Q: How does a binder grip a surface where acidic side chains, which are costly to strip of water, lie among aromatic rings? That is the problem at this site on large ribosomal subunit protein eL31 from Halobacterium salinarum.

The target sequence is: MSASEFDDRFVTVPLRDVTKVPSHERAGEAMNIIRQHLAKQFAVDEDAVRLDPSINDAVWSEGNNNPPRKLRVHAGSFAEDGETVVEADYEG

The starting nanobody, numbered sequentially rather than by an antibody scheme, is: EVQLVESGGGLVQPGRSLTLSCAASGFTIRNRLMGWYRQAPGKQRELVAAIRLQTTSYADSVKGRFTISRDNAKNSIYLQMNSLRPEDTALYYCAAYDWRIDEDYWGQGTQVTVSS

Predicted complex (target, then binder):
Amino acid sequence: MSASEFDDRFVTVPLRDVTKVPSHERAGEAMNIIRQHLAKQFAVDEDAVRLDPSINDAVWSEGNNNPPRKLRVHAGSFAEDGETVVEADYEG
Amino acid sequence: EVQLVESGGGLVQPGRSLTLSCAASGFTIRNRLMGWYRQAPGKQRELVAAIRLQTTSYADSVKGRFTISRDNAKNSIYLQMNSLRPEDTALYYCAAYDWRIDEDYWGQGTQVTVSS
Repeated sequence: MSASEFDDRFVTVPLRDVTKVPSHERAGEAMNIIRQHLAKQFAVDEDAVRLDPSINDAVWSEGNNNPPRKLRVHAGSFAEDGETVVEADYEG
Repeated sequence: EVQLVESGGGLVQPGRSLTLSCAASGFTIRNRLMGWYRQAPGKQRELVAAIRLQTTSYADSVKGRFTISRDNAKNSIYLQMNSLRPEDTALYYCAAYDWRIDEDYWGQGTQVTVSS
């Protein structure tokens, strides 16, 4: 299971742009920003990014109005039936 | 200390099933890339199945017959092998990938022999 087919790493996703939406929408916007950031980092479509529930838990841990300013996630690519998917989770 | 301990191998007739188990210690497996490899005499070791989080992958030769799964509470992965064939005969290894140092950890292997 060498790195040639698997590209795991920590990625720190800045989340300050959540302030551009109303406060009650900020946790949901944080999830969107994380997905978009990872899609760009791994050069895949957003619908190829799978976010583990642990990321959602981390974003919502202070309530919908108070997501963190940034979140460090563990992410890696994985070939599934000839297509690249990206899976990410939070190890905090 | 990292350890992987396989079990469940044996001698079975073609068409039968076996379940292999791999118990991990020294690290948590939930988000770790893990898998089963096999090596038949005179052949190169090959990846059979891999799992990470919600994603699984299989060698073409076992798709539809083998299923990898993970039980986080038991810190273990499994390989359900159905419709076994003589060509599935091999030493089966559990492996875990440590991406931080780009190294694999291996178990000692469990033998599966499919013969009439």

A: In general, it must cover the rings while giving the acids new polar partners. Every structure and every effect on binding discussed here is computed, not measured. Each mutant is compared with the reference, meaning the best design so far.

Q: Is swapping the binder's Arg30 to Ile, Ile51 to Pro and Arg100 to Met neutral for binding?

A: No, it is predicted to be very detrimental. In the reference, Arg30 forms salt bridges with target Asp52 and Asp89, and Arg100 with target Glu91. The mutant has no reliable pose. Lost charges or a proline distorting CDR2 could be responsible, but the swaps cannot be separated.

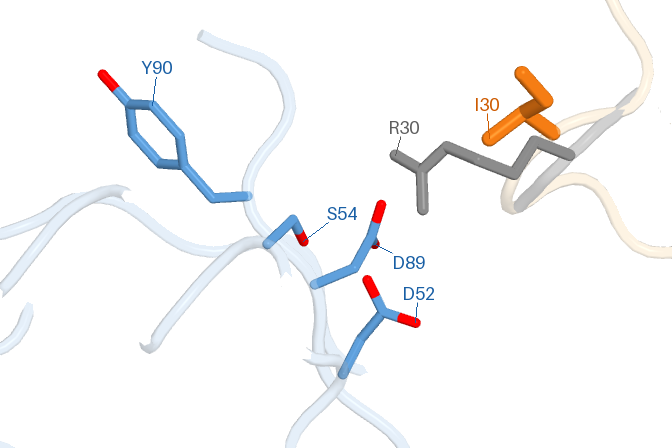
Arg30 to Ile, overlaid on the reference pose, with the old side chain gray, the new one orange and target residues, including Asp52 and Asp89, blue. Each close-up shows one of several predicted models, with close polar atoms joined by dashes; only those that persist from model to model count as bonds in the text.

Q: Rate Asp104 to Glu as positive, negative or null for affinity.

A: Null, the prediction suggests. This CDR3 residue trades a hydrogen bond to the backbone of target Met1 for packing against the same residue. The reference stays.

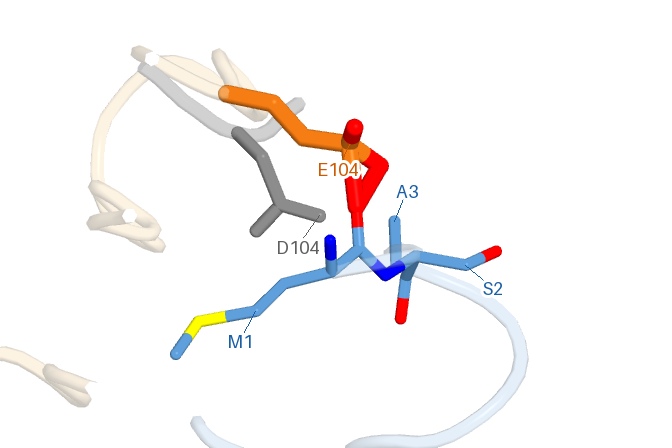
Asp104 to Glu beside target Met1, Ser2 and Ala3.

Q: Does the Leu53 to Lys mutant lose affinity?

A: Yes, predicted affinity falls sharply. Leu53 in CDR2 rests against target Glu87 and Asp89, so lysine looks a natural fit. Yet no dependable complex emerges, and the contacts do not explain why.

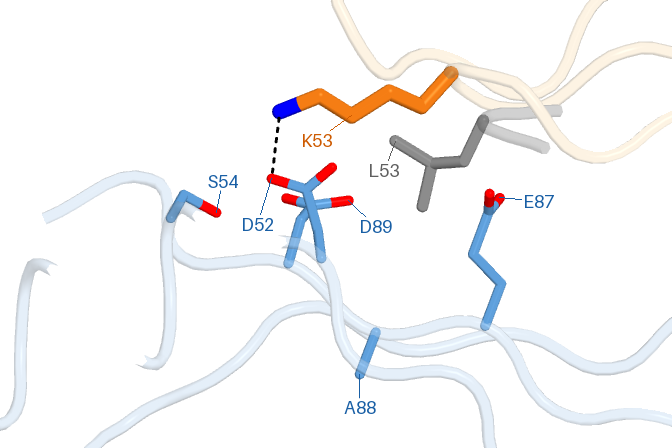
Leu53 to Lys with target Asp52, Glu87 and Asp89.

Q: Does combining Leu53 to Lys, Gln54 to His and Trp99 to Tyr improve complementarity?

A: Yes, modelled binding improves, and this becomes the reference. Lys53 forms a salt bridge with target Asp52 and His54 hydrogen-bonds to it, while binder Arg30 loses its salt bridges. Tyr99 keeps the tryptophan's packing, including target Phe10 and His74, but its hydrogen bond goes to Glu91 instead of His74. Since Lys53 alone is harmful, its value apparently depends on the accompanying swaps.

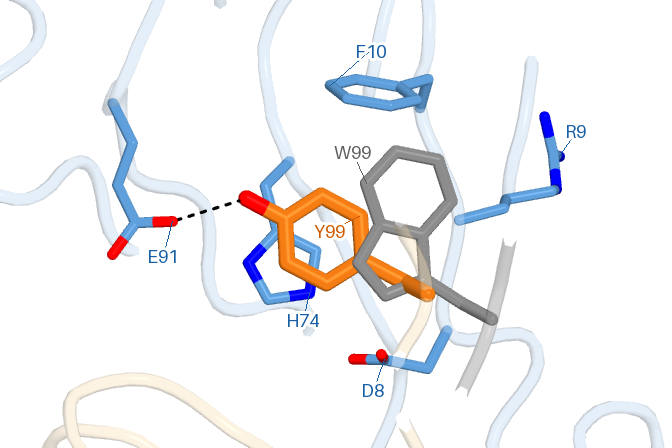
Trp99 to Tyr near target Phe10, His74 and Glu91, with the old binder overlaid on the new pose.

Q: Are Tyr97 to Trp, Tyr99 to Arg and Asp104 to Ile neutral together?

A: No, they are computed to be highly detrimental. In the reference, Tyr97 and Asp104 touch the target's N-terminal end, and Tyr99 covers target Phe10 and His74. The mutant cannot be placed with any certainty, so the blame remains unassigned among these CDR3 swaps.

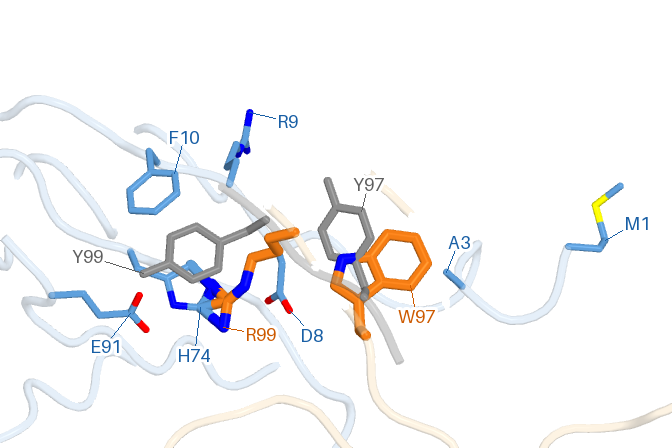
Tyr99 to Arg and Tyr97 to Trp with target Met1, Asp8, Phe10 and His74.

Q: How would you rate Arg32 to Lys for affinity?

A: Most likely null, by prediction. Arg32 in CDR1 pairs with target Glu91, whereas lysine finds no lasting partner, so that salt bridge seems dispensable. The reference is unchanged.

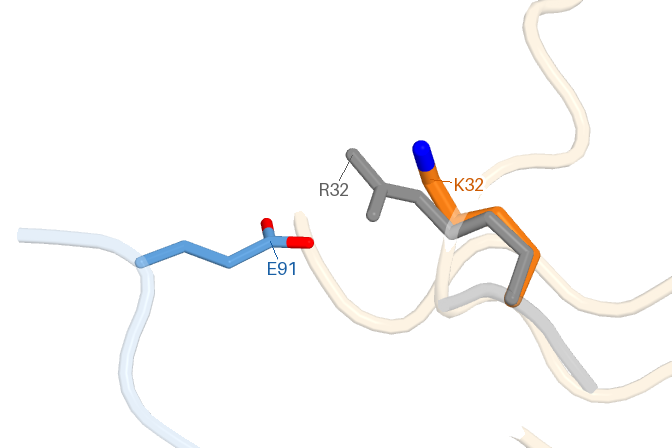
Arg32 to Lys beside target Glu91.

Q: Does a mutant with Arg30 to Tyr, Arg32 to Lys and Glu103 to Thr lose affinity?

A: No, it gains predicted affinity, and all three swaps enter the reference. Arg30 only grazes target Glu91, while Tyr30 hydrogen-bonds to it. Binder Asn31 gains a hydrogen bond, and Lys53 a salt bridge, to target Asp89. Neither Lys32 nor Thr103 holds a target contact, which makes Tyr30 a tempting explanation, but no mutant isolates it.

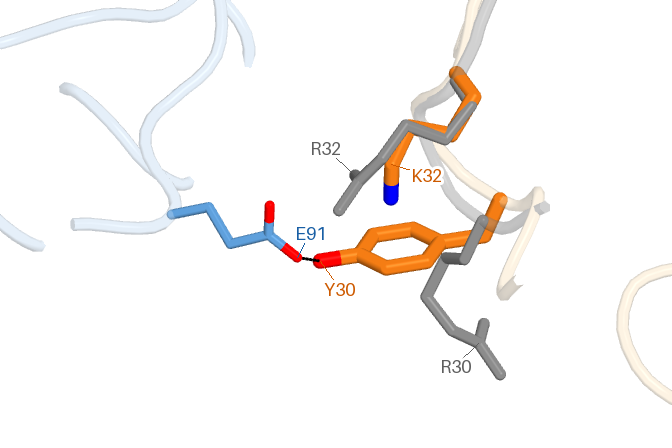
Arg30 to Tyr and Arg32 to Lys near target Glu91.

Q: Do Ile51 to Met, Lys53 to Tyr and Thr55 to Tyr improve the fit?

A: No, modelled binding worsens greatly. Tyr53 hydrogen-bonds to target Asp89 but cannot replace lysine's salt bridges to Asp52 and Asp89. Tyr55 lies against target Phe78 and Val85 but lacks threonine's hydrogen bonds to Glu87. Position 51 remains marginal. Together, the swaps probably sacrifice too much polar pairing.

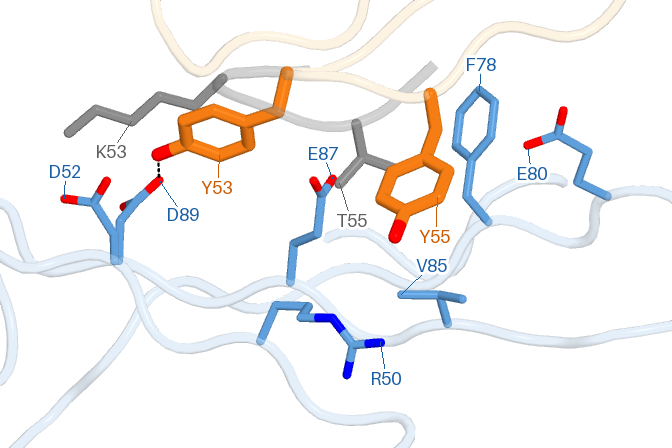
Thr55 to Tyr and Lys53 to Tyr with target Asp52, Phe78, Glu87 and Asp89.

Q: Is the combination of Ala50 to Asp, Ala96 to Gly and Tyr99 to His neutral?

A: No, a large loss is expected, with no trustworthy pose. Ala50 sits against target Phe6 and Phe78, a poor setting for a charge. Glycine may loosen CDR3, and histidine may not reach target Glu91 as Tyr99 does. Any of these could contribute.

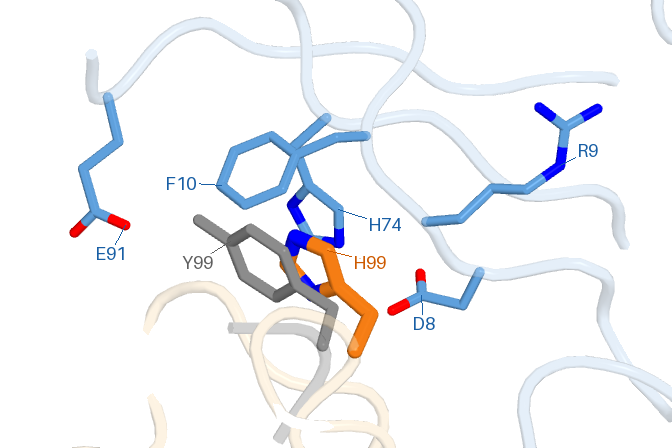
Tyr99 to His, overlaid on the reference pose, near target Phe10, His74 and Glu91.

Q: Rate Arg52 to Leu, Ala96 to Met and Tyr99 to Ala together.

A: Strongly negative for predicted affinity. Binder Arg52 in CDR2 forms salt bridges with target Asp8, Glu87 and Asp89 and hydrogen-bonds to His74, whereas leucine offers only packing. Ala99 gives up tyrosine's contacts with target His74 and Glu91, and Met96 makes no stable contact. The damage may well be shared.

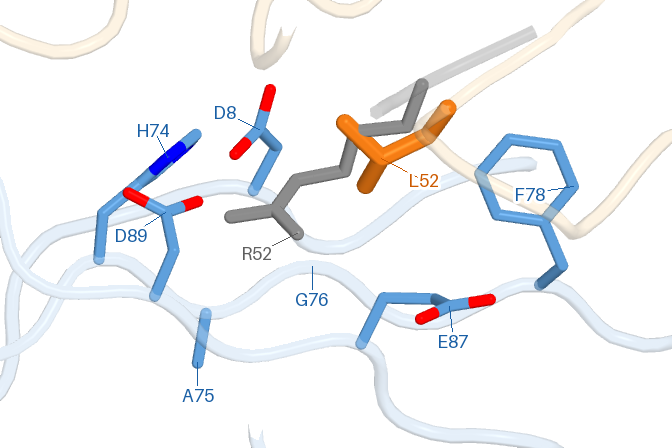
Arg52 to Leu among target Asp8, His74, Phe78, Glu87 and Asp89.

Q: Does Asp104 to Glu cost affinity in the current reference?

A: No, computed affinity is preserved. Either acid leans on target Met1, so the extra length seems immaterial. The swap is not kept.

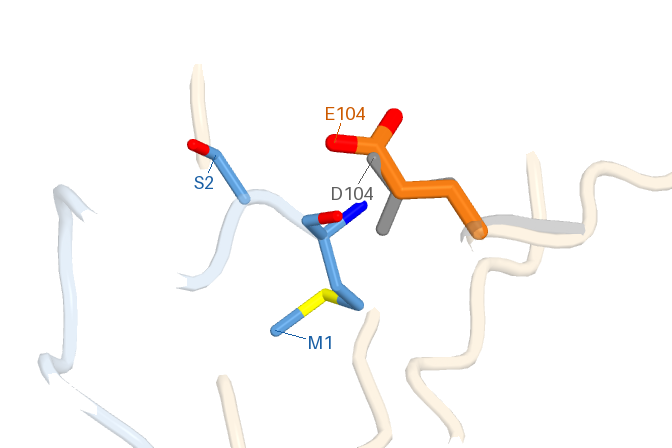
Asp104 to Glu beside target Met1 and Ser2.

Q: Does Tyr97 to His improve complementarity?

A: Yes, predicted binding improves, and His97 joins the reference. Tyrosine lies against target Met1, Ala3 and Asp8. Histidine touches Ser2 and Asp8 and adds a hydrogen bond to Asp8. The smaller ring plausibly puts a donor where that acid can use it.

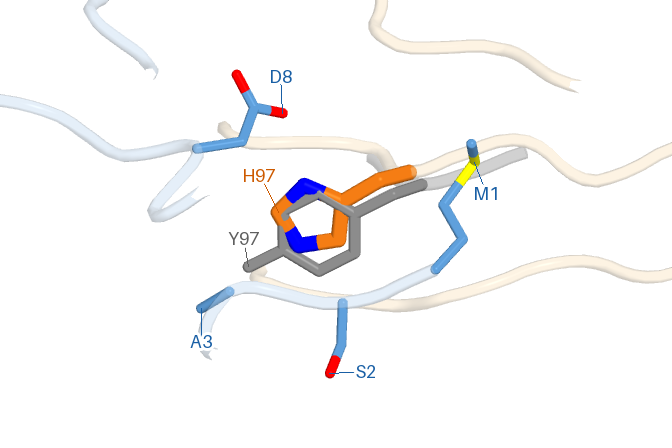
Tyr97 to His with target Met1, Ser2, Ala3 and Asp8.

Q: Is Lys53 to Asn a neutral change?

A: No, it is predicted to be detrimental. Asparagine hydrogen-bonds to target Asp89, but the salt bridges to Asp52 and Asp89 vanish, and binder Tyr30 lets go of target Glu91. In this version of the loop, lysine's reach and charge appear useful.

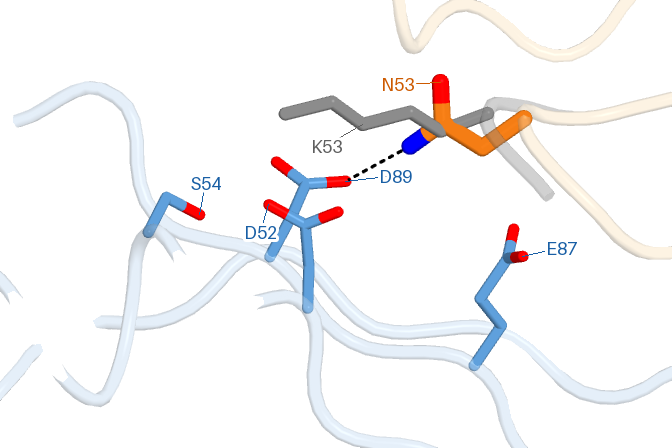
Lys53 to Asn near target Asp52, Glu87 and Asp89.

Q: Is Tyr99 to Ser positive, negative or null for affinity?

A: Negative, according to the prediction. Serine still touches target Phe10 and His74 and finds hydrogen bonds to Asp8 and His74, but both it and binder Tyr30 lack a bond to target Glu91. The new bonds apparently do not make up for a ring that carries its hydroxyl farther out.

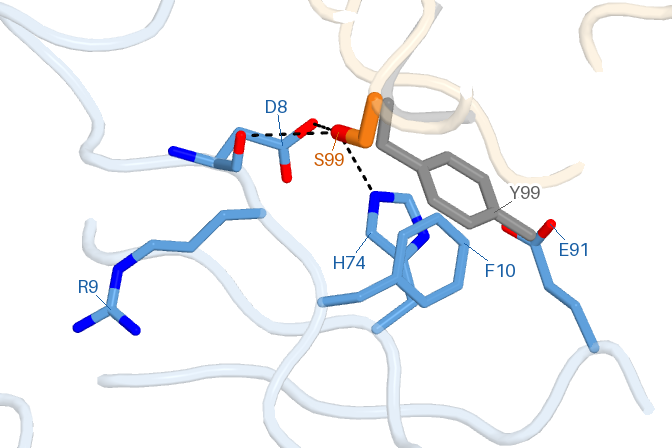
Tyr99 to Ser with target Asp8, Phe10, His74 and Glu91.

Q: Does the mutant with Arg52 to Trp, Thr56 to Asp and Ser57 to Leu lose affinity?

A: Yes, the expected loss is large, and no convincing pose remains. Tryptophan cannot supply Arg52's salt bridges, Asp56 would bring negative charge near target Glu80, and leucine replaces a serine that hydrogen-bonds to the backbone of target Ala79. Each is only a possible cause.

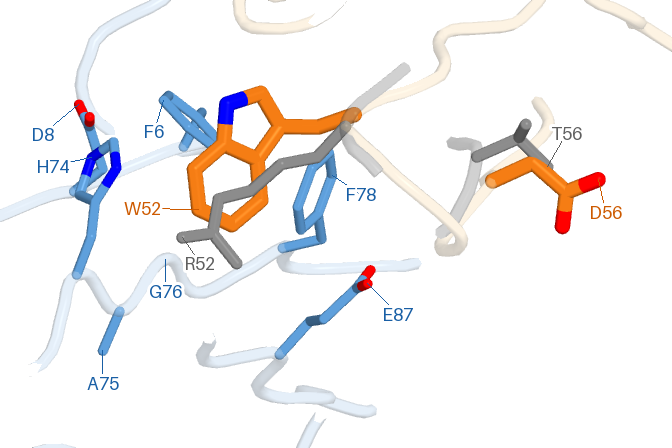
Arg52 to Trp and Thr56 to Asp with target Asp8, Phe78 and Glu87.

Q: Do Arg52 to Ser, Ala95 to Met and Tyr99 to Asn make a better match?

A: No, computed binding is far worse, and the complex is too uncertain to read. Short polar side chains probably cannot span the contacts of Arg52 and Tyr99, and methionine might crowd target Met1, which Ala95 touches.

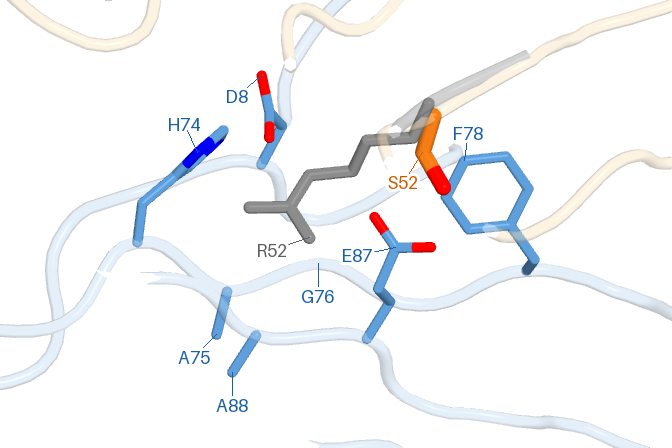
Arg52 to Ser, overlaid on the reference pose, near target Asp8, His74 and Glu87.

Q: Is Arg52 to Glu neutral by itself?

A: No, it is predicted to be severely detrimental, leaving no credible placement. It puts a negative charge where arginine pairs with target Asp8, Glu87 and Asp89, so repulsion probably compounds the loss of those salt bridges.

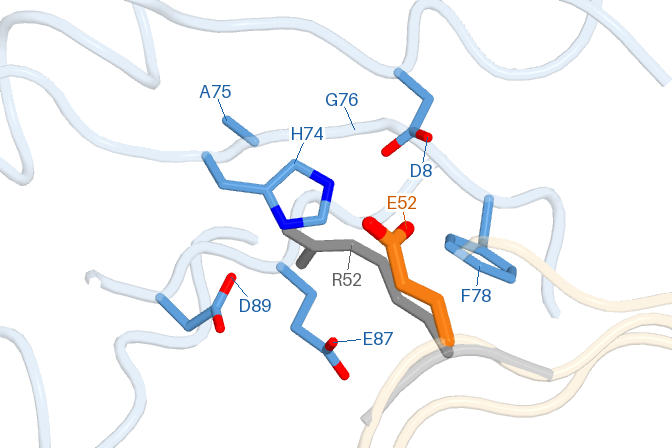
Arg52 to Glu among target Asp8, Glu87 and Asp89.

Q: Rate Arg52 to Phe for affinity.

A: Strongly negative, as modelled. The ring fits against much the same target patch, including His74, Ala75 and Phe78, but makes none of arginine's salt bridges or hydrogen bonds. This suggests that filling the space is not enough when the surrounding acids go unpaired.

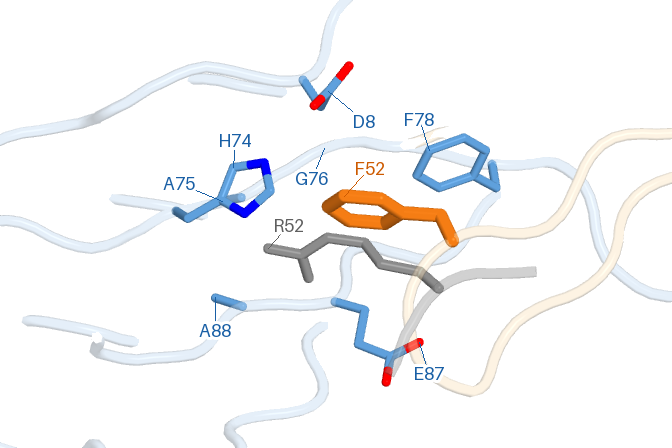
Arg52 to Phe with target Asp8, His74, Phe78 and Glu87.

Q: Does the Asn31 to Phe mutant lose affinity?

A: Yes, predicted affinity drops steeply. Asn31 in CDR1 hydrogen-bonds to target Asp89 and Glu91, while phenylalanine merely rests on Glu91. Binder Tyr30 also loses its hold on that acid, and Lys53 its salt bridge to target Asp89, so the bulky ring seems to disturb a shared network.

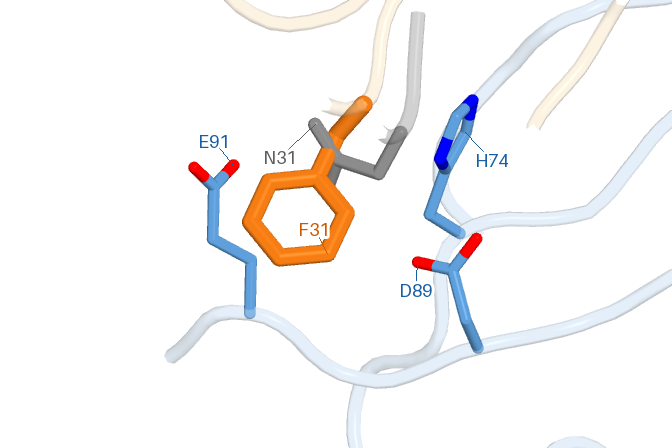
Asn31 to Phe near target His74, Asp89 and Glu91.

Q: Which design comes out best overall?

A: The reference carrying Tyr30, Lys32, Lys53, His54, His97, Tyr99 and Thr103. It is predicted to bind far better than the start, with a confidently modelled interface.

Its sequence is: EVQLVESGGGLVQPGRSLTLSCAASGFTIYNKLMGWYRQAPGKQRELVAAIRKHTTSYADSVKGRFTISRDNAKNSIYLQMNSLRPEDTALYYCAAHDYRIDTDYWGQGTQVTVSS

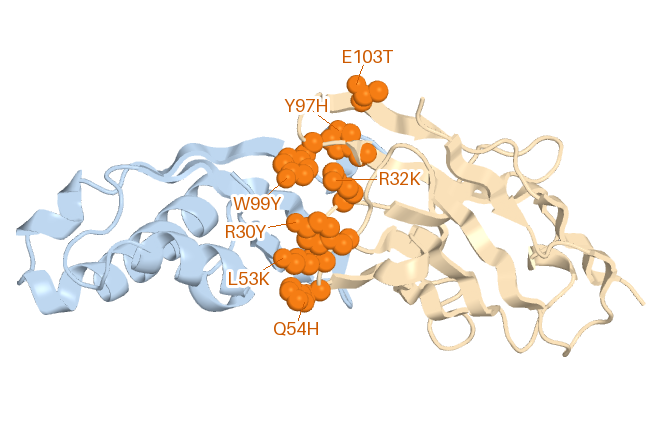
The whole final complex, with the target pale blue, the binder pale orange and side chains that differ from the start as orange spheres.

Q: What does this target want from a binder?

A: The predictions favor well-placed positive charges and hydrogen-bond donors facing its acids. The clearest cases are binder Arg52, among target Asp8, Glu87 and Asp89, and the small amide of Asn31, between target Asp89 and Glu91. They also favor His97 beside target Asp8, and Tyr99, which covers target Phe10 and His74 while reaching Glu91. Lys53 suits target Asp52 and Asp89 in designs that also carry His54 and Tyr99, but fails when introduced alone.

Binder Leu33 and Ala50 provide nonpolar cover for the patch around target Phe6 and Phe78, while Tyr30 and Thr55 hydrogen-bond to target Glu91 and Glu87 respectively, though none is tested singly. Binder positions 32 and 104 tolerate conservative swaps. The predictions disfavor an acid at binder position 52, shortening Lys53 or Tyr99, and trading the polar contacts of Asn31 or Arg52 for hydrophobic bulk.